Biochemist: Our site on riboflavin kinase from Thermoprotei mixes exposed aromatic rings with positively charged side chains and a stretch of strand. How does a 67-residue minibinder cover the greasy parts while satisfying the polar ones?

The target: MRILLKARYIKGFDKARYFMRLEPYKNIFRQYLGKDPFEGTFNIKVQNISYKDLVNKCKNTMTIPDFHYNGRILGGLYIWRGEMKDLGEILVIRPFRSSHEEDVLEIVSDKIISKSLDVKPGDLIELYIDC

The starting binder: QEVLTPDTLGKKMKRAARKVKKRYSTPEERRAAFRPIARELLAELGLGSEEDAAEMVEDMMEILDAL

A model of the two together, with the target as the first chain:
């Protein structure tokens, strides 16, 4: 079942993009996306819903547990498949240990979303996820 | 064993940056002292290729400047 999410693009100052450059995360996202991911995420603040609501409500929530890489443990995450108008298929993710507020999610795409959609921080966006 | 995440990276960088701010008084001295520390910490954590390292180190200066 697809649900519509309304969200606001927020500027990301976290260092998540460095982790996106690590091969195991790129491989995970390539597997689920079906394309090479852009080495960065697009942060959104979703209206009137938290990631916990999505995990509890959505049957199609995918879970990547913590895993070993190069002598370290890397953090796991929740993943949902989704779509944005004029952009196509995306992944929506929530790392288990994100310090962001519970209504903040990250989008993974093969494109630089802000440039592809010509959007700036603060702009309202819409996306669908497979719930 | 500690899980490596953007949050734990940020915390480690803030801790190192605070030590630099205590020891040096001008922004220029602080940045000069912090650059090699940030680079070593990134390398120790296995983050960033050689090509990415300069960009990542400069991003870590933002953490220092914000304290």
């Amino acid at each position: 079942m697809r649900i519509l999410l309304k969200a606001r693009y927020i500027k990301g100052f976290d260092k998540a993009r460095y982790f996106m450059r690590l091969e195991p995360y790129k491989n995970i996202f390539r597997q689920y996306l079906g394309k090479d991911p852009f080495e960065g995420t697009f942060n959104i603040k979703v209206q009137n819903i938290s990631y916990k609501d999505l995990v509890n409500k959505c049957k199609n929530t995918m879970t990547i547990p913590d895993f070993h890489y190069n002598g370290r443990i890397l953090g796991g995450l929740y993943i949902w498949r989704g779509e944005m108008k004029d952009l196509g298929e995306i992944l929506v993710i929530r790392p288990f240990r994100s310090s962001h507020e519970e209504d903040v999610l990250e989008i993974v795409s093969d494109k630089i979303i802000s440039k592809s959609l010509d959007v700036k921080p603060g702009d309202l966006i819409e996306l669908y996820i497979d719930c | 064993q500690e899980v490596l995440t953007p949050d734990t990276l940020g915390k480690k960088m803030k801790r190192a940056a605070r030590k630099v701010k205590k020891r040096y008084s001008t922004p220029e001295e602080r940045r000069a002292a912090f650059r090699p520390i940030a680079r070593e910490l990134l390398a120790e954590l296995g983050l960033g290729s050689e090509e990415d390292a300069a960009e990542m180190v400069e991003d870590m200066m933002e953490i220092l400047d914000a304290l």

Structural biologist: Initially, the binder's opening loop pairs with the backbone of target I73, its first helix meets target K15, A16 and F19, and its third faces target R17, Y18 and R21. Every structure and binding verdict here comes from computation, not measurement. Each candidate carries mutations in the template, our best binder so far.

Biochemist: Are L4W, L45A and D59E together deleterious to binding?

Structural biologist: No, they are predicted to be neutral, so the template stays. W4 keeps the backbone pairing but leaves target L74, A45 loses a backbone hydrogen bond to target R72, and E59 preserves the salt bridge to target R17.

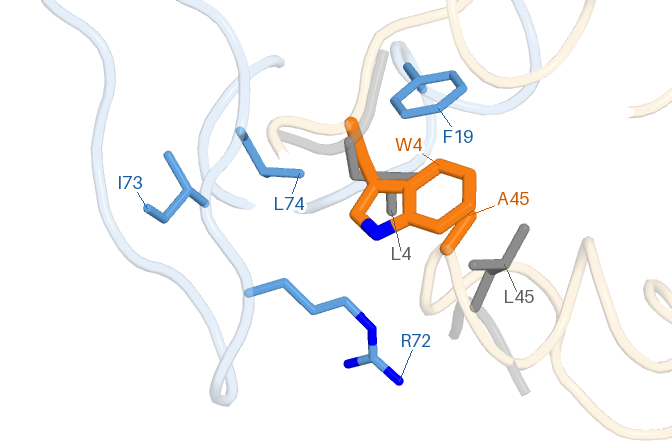
L4W and L45A beside target F19, R72, I73 and L74, with old side chains gray, new ones orange and target residues blue. In every panel, a dashed line is a polar contact in that particular model; the text goes by what most predictions agree on, which may be fewer bonds.

Biochemist: Is binding worse or better with K19Q?

Structural biologist: Neither; the prediction is essentially unchanged. Lysine and glutamine both lack steady target contact at this first-helix position. We keep K19.

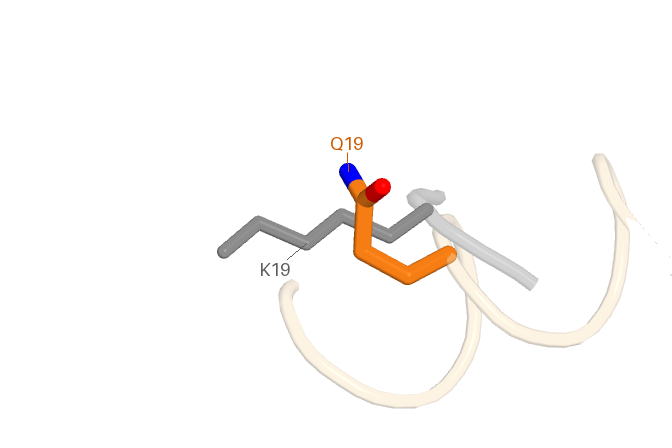
K19Q, with no target residue close enough to draw.

Biochemist: Suppose I say L4F, P6Y, E55L and M56L would impair recognition. True?

Structural biologist: True, as predicted, and we drop them. The original residues touch target F19, A16, R21 and Y18, but the candidate has no reliable placement, so I cannot identify a culprit.

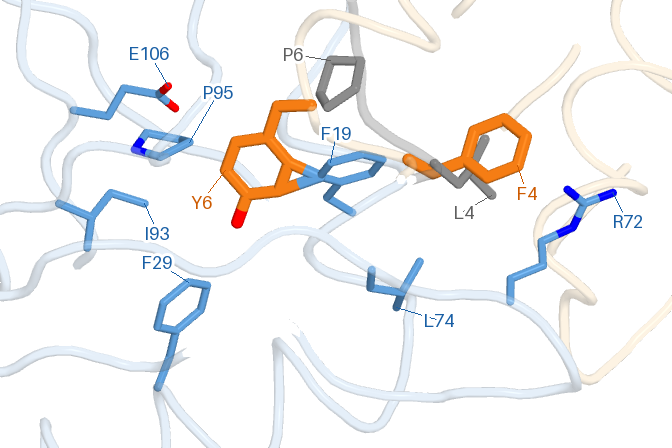
P6Y and L4F with target F19, R72, L74 and nearby residues.

Biochemist: Are T5N, L9F and G48D harmful or helpful to the complex?

Structural biologist: Helpful in the model, and this becomes the template. Position 9 trades target K15 for Y18 and F19, plausibly favoring ring-against-ring packing. N5 settles against target R97, while D48 makes no lasting contact. Binder D7 also gains a salt bridge to target K15. The credit remains shared.

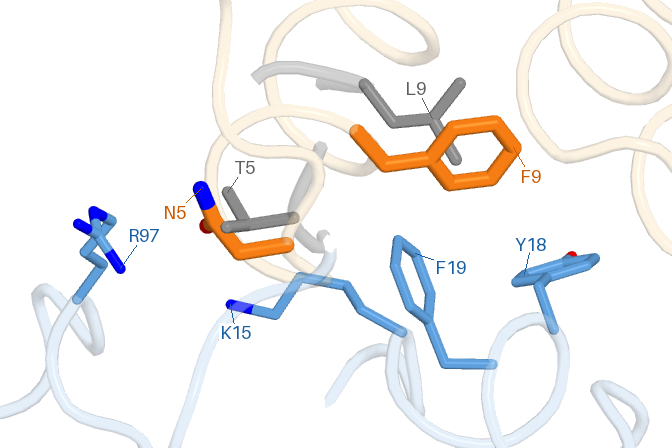
L9F and T5N with target K15, Y18, F19 and R97.

Biochemist: How would you classify D65R: affinity-enhancing, affinity-reducing or neutral?

Structural biologist: Strongly affinity-enhancing, by prediction, so it joins the template. Yet neither residue at this third-helix position steadily touches the target. Packing shifts elsewhere, with binder V3 regaining target L74, but the contacts do not explain so large a gain.

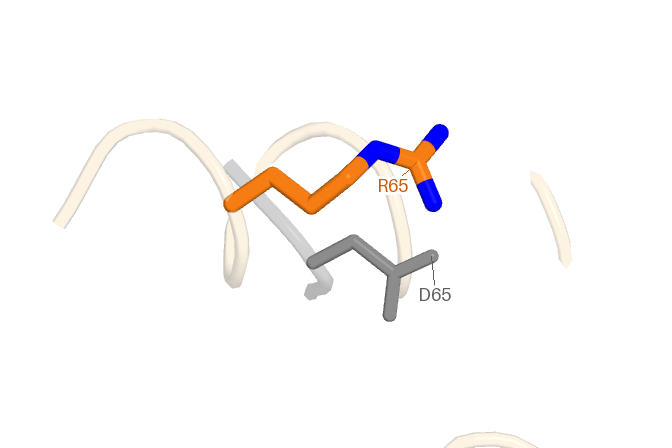
D65R, with the old binder laid onto the new pose and no target residue close enough to draw.

Biochemist: Is G10F deleterious?

Structural biologist: No, it is predicted to be advantageous, and we adopt it. Glycine in the first helix only grazes target K15. Phenylalanine lies against both K15 and target F13, probably covering the exposed ring and the lysine's hydrocarbon stem.

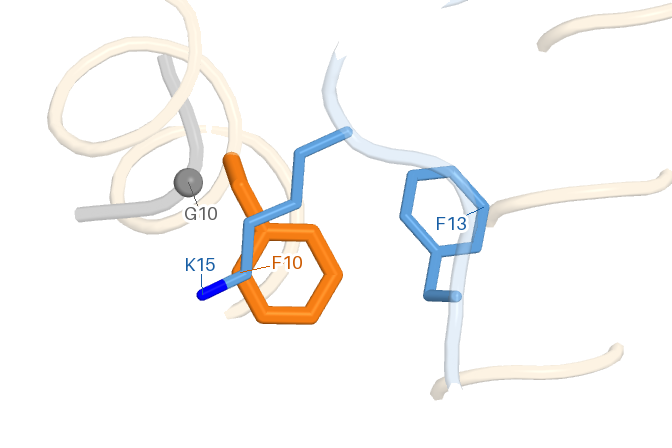
G10F with target F13 and K15.

Biochemist: Worse or better with D7Y, F9Y, F10L and L45M?

Structural biologist: Far worse in the prediction, so we discard them. Y7 gives up the salt bridge to target K15 and reaches target P95 and E106, while L10 also loses K15. Y9 and M45 still meet target F19. Uncovering that lysine may contribute, though no mutation is isolated.

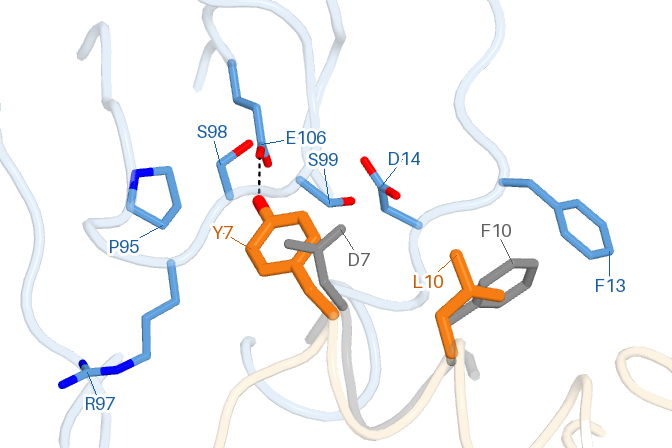
D7Y and F10L with target F13, P95, S99, E106 and nearby residues.

Biochemist: Would F10D, L42Y and L45A impair recognition?

Structural biologist: Yes, severely, according to the model, which finds no convincing pose. The template stands. Its residues here cover target F13, K15, Y18, F19 and L22, and an aspartate seems a poor substitute for the ring at position 10.

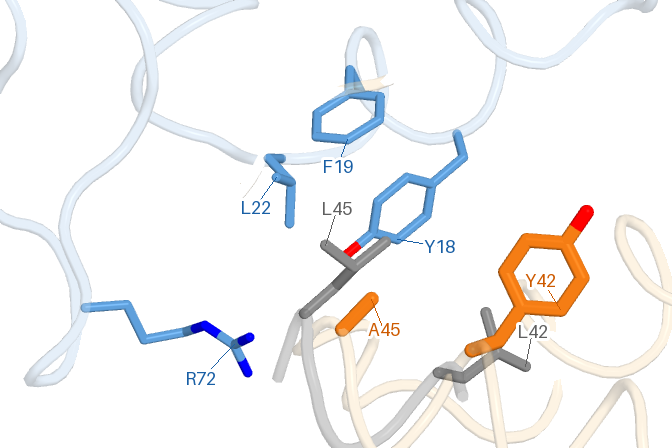
L45A and L42Y with target Y18, F19, L22 and R72.

Biochemist: Do M13Q, L42K, L45E and L47G harm or help?

Structural biologist: They are predicted to do great harm and are rejected. The original side chains rest on target F13, Y18, F19 and L22. Polar groups and glycine presumably strip away that oily cover, but the new placement is too uncertain to read.

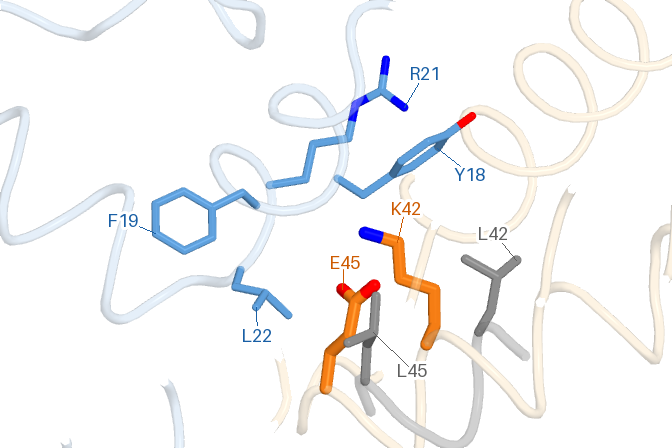
L45E and L42K with target Y18, F19, R21 and L22.

Biochemist: Which class does K11N fall into?

Structural biologist: Neutral for predicted affinity, so K11 stays. This first-helix position has no persistent target partner before or after.

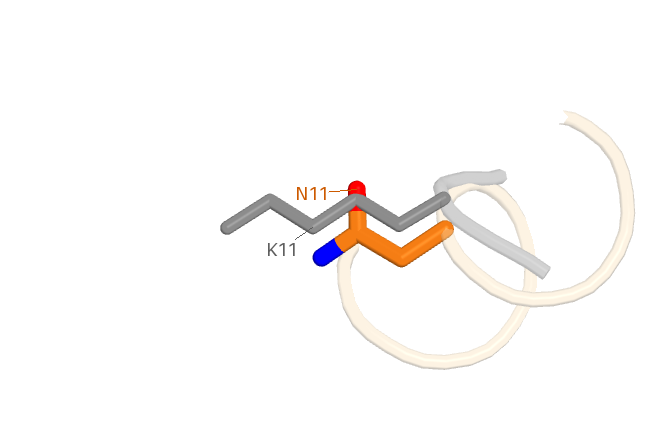
K11N, with no target residue near enough to show.

Biochemist: Is F10M deleterious?

Structural biologist: Yes, in the prediction, and we retain F10. Methionine still touches target F13 and K15, so contact alone seems insufficient. I infer that a flat, rigid ring fits there better than a flexible chain.

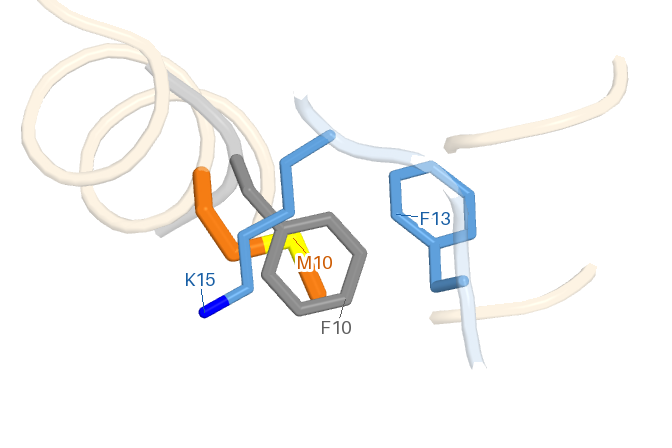
F10M with target F13 and K15.

Biochemist: Is binding worse or better with E55I?

Structural biologist: Worse, as modelled, so E55 remains. In the third helix, this glutamate forms salt bridges with target R17 and R21. Isoleucine packs against target R17 and Y18, which apparently cannot replace the charge pairing.

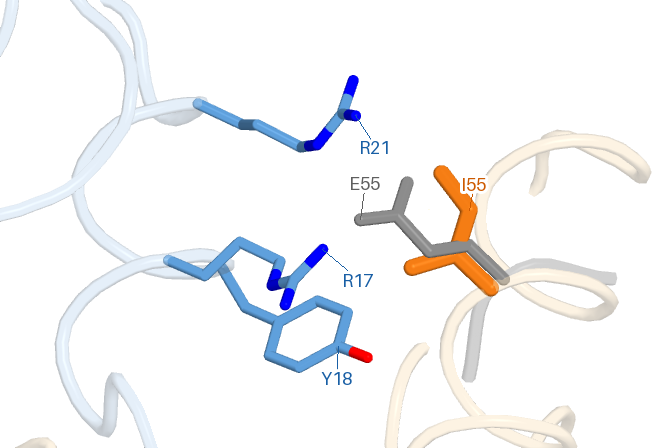
E55I with target R17, Y18 and R21.

Biochemist: Say L4S, D7N, E44K and L45F would impair recognition. Is that true?

Structural biologist: True; the predicted loss is large, and the template holds. S4 keeps its backbone bonds but loses packing against target R72 and L74. N7 scarcely reaches target K15 and S99, and K44 brings positive charge near target R72. Any of these could outweigh the wider packing of F45.

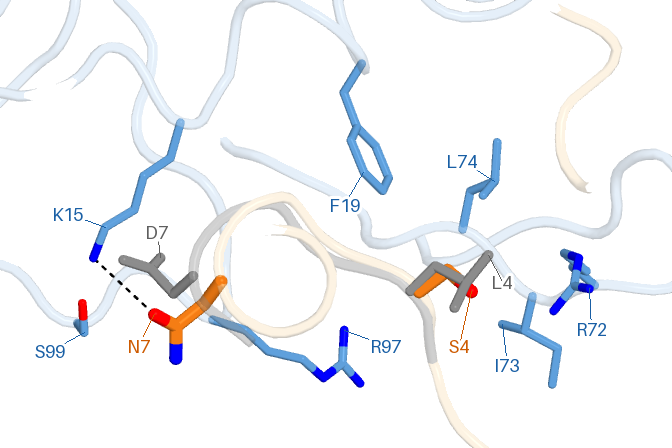
L4S and D7N with target K15, F19, L74, S99 and nearby residues.

Biochemist: Harmful or helpful: E2V, N5D and D59R?

Structural biologist: Very harmful in the model, so none is carried forward. The loop contacts at positions 2 and 5 hardly change. R59, however, loses the hydrogen bond to target Y18 and replaces a salt bridge to target R17 with like charges side by side, making it my main suspect.

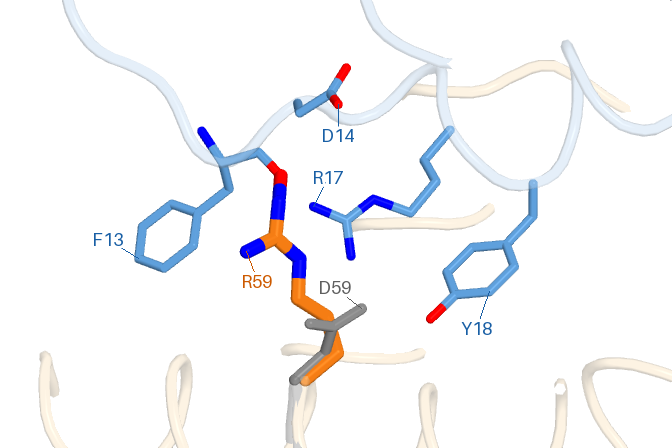
D59R with target F13, D14, R17 and Y18.

Biochemist: How do you classify E2V, T8D, M13Q and D52V?

Structural biologist: As affinity-enhancing in the prediction, giving a new template. V52 exchanges a salt bridge to target R21 for packing on target Y18, which binder F9 and L47 now touch too. Q13 leaves target F13, while V2 and D8 make little or no contact. Better burial of the tyrosine may explain the joint gain.

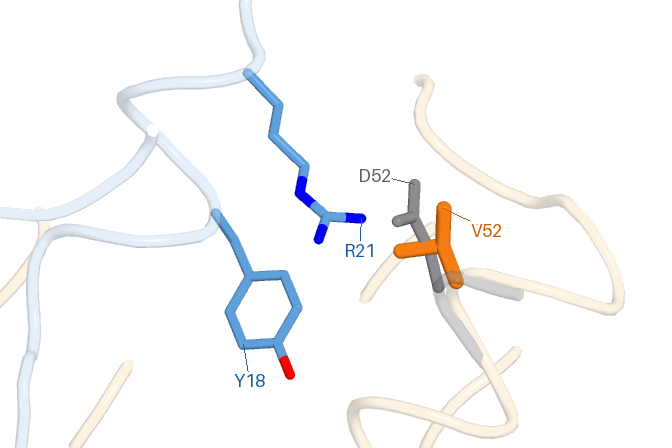
D52V with target Y18 and R21.

Biochemist: Is D7S deleterious?

Structural biologist: No, it comes out neutral in the model, and D7 stays. Serine loses the salt bridge to target K15 but keeps hydrogen bonding to target S99. That bridge therefore looks dispensable, at least while those bonds survive.

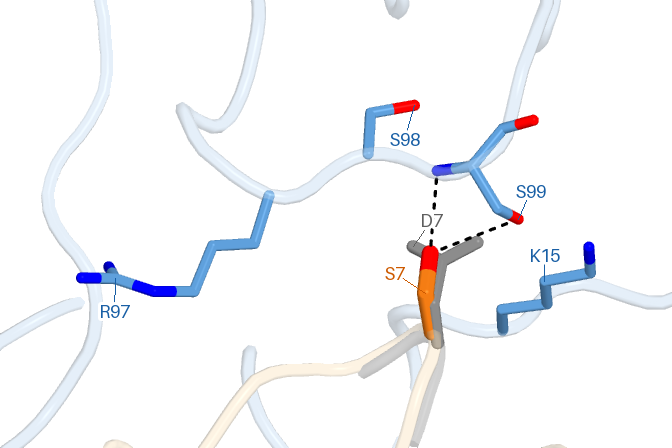
D7S with target K15, R97, S98 and S99.

Biochemist: Worse or better with V3W, E44N, E62W and I63F?

Structural biologist: Predicted binding is much worse, and we leave them out. W3 reaches target D66 but loses target L74, and binder L4 loses its backbone bond to target G75. N44 no longer bonds to target R72. W62 leaves target F13, although F63 still touches it. Extra bulk may disturb the strand pairing, but the causes are entangled.

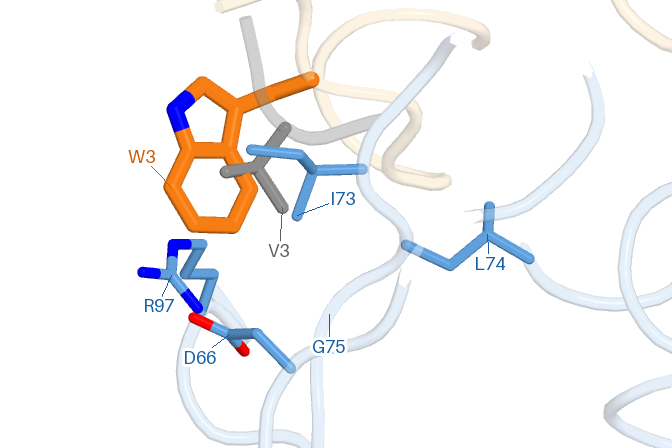
V3W with target D66, I73, L74, G75 and R97.

Biochemist: Which design is best overall?

Structural biologist: The one carrying E2V, T5N, T8D, L9F, G10F, M13Q, G48D, D52V and D65R. It is predicted to bind far better than the start, with a confidently modelled interface.

Its sequence: QVVLNPDDFFKKQKRAARKVKKRYSTPEERRAAFRPIARELLAELGLDSEEVAAEMVEDMMEILRAL

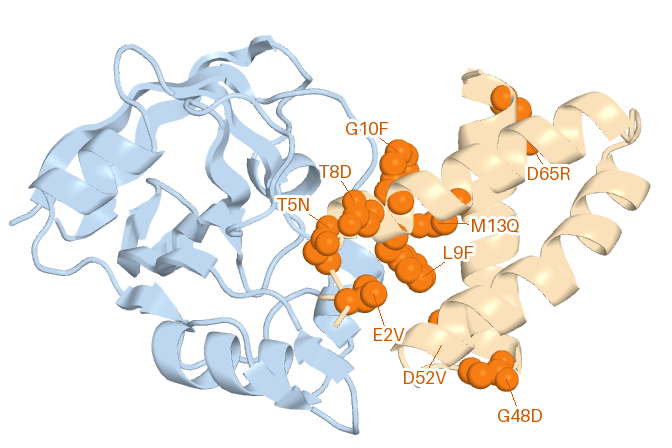
The final complex, with the target pale blue, the binder pale orange and side chains that differ from the start as orange spheres.

Biochemist: So what does this target want from a binder?

Structural biologist: The predictions favor nonpolar cover for its rings and acids for its helical arginines. Binder position 10 does best with phenylalanine against target F13 and K15. Binder F9, L42, L45, L47, V52 and M56 cover the patch around target Y18 and F19, while binder E55 and D59 pair with target R17, and E55 also with R21.

The modelled interface also has binder V3 and L4 lying along the target strand, with L4's backbone bonded to target I73 and G75, and a small polar residue at binder position 7 bonding to target S99. Binder R65 is favored for reasons the contacts leave open.

The predictions argue against losing the ring at position 10 or the acid at 55. Less certainly, since those mutations come in groups, they discourage positive charges beside target R17 or R72 and charged replacements for the binder leucines covering the aromatic patch.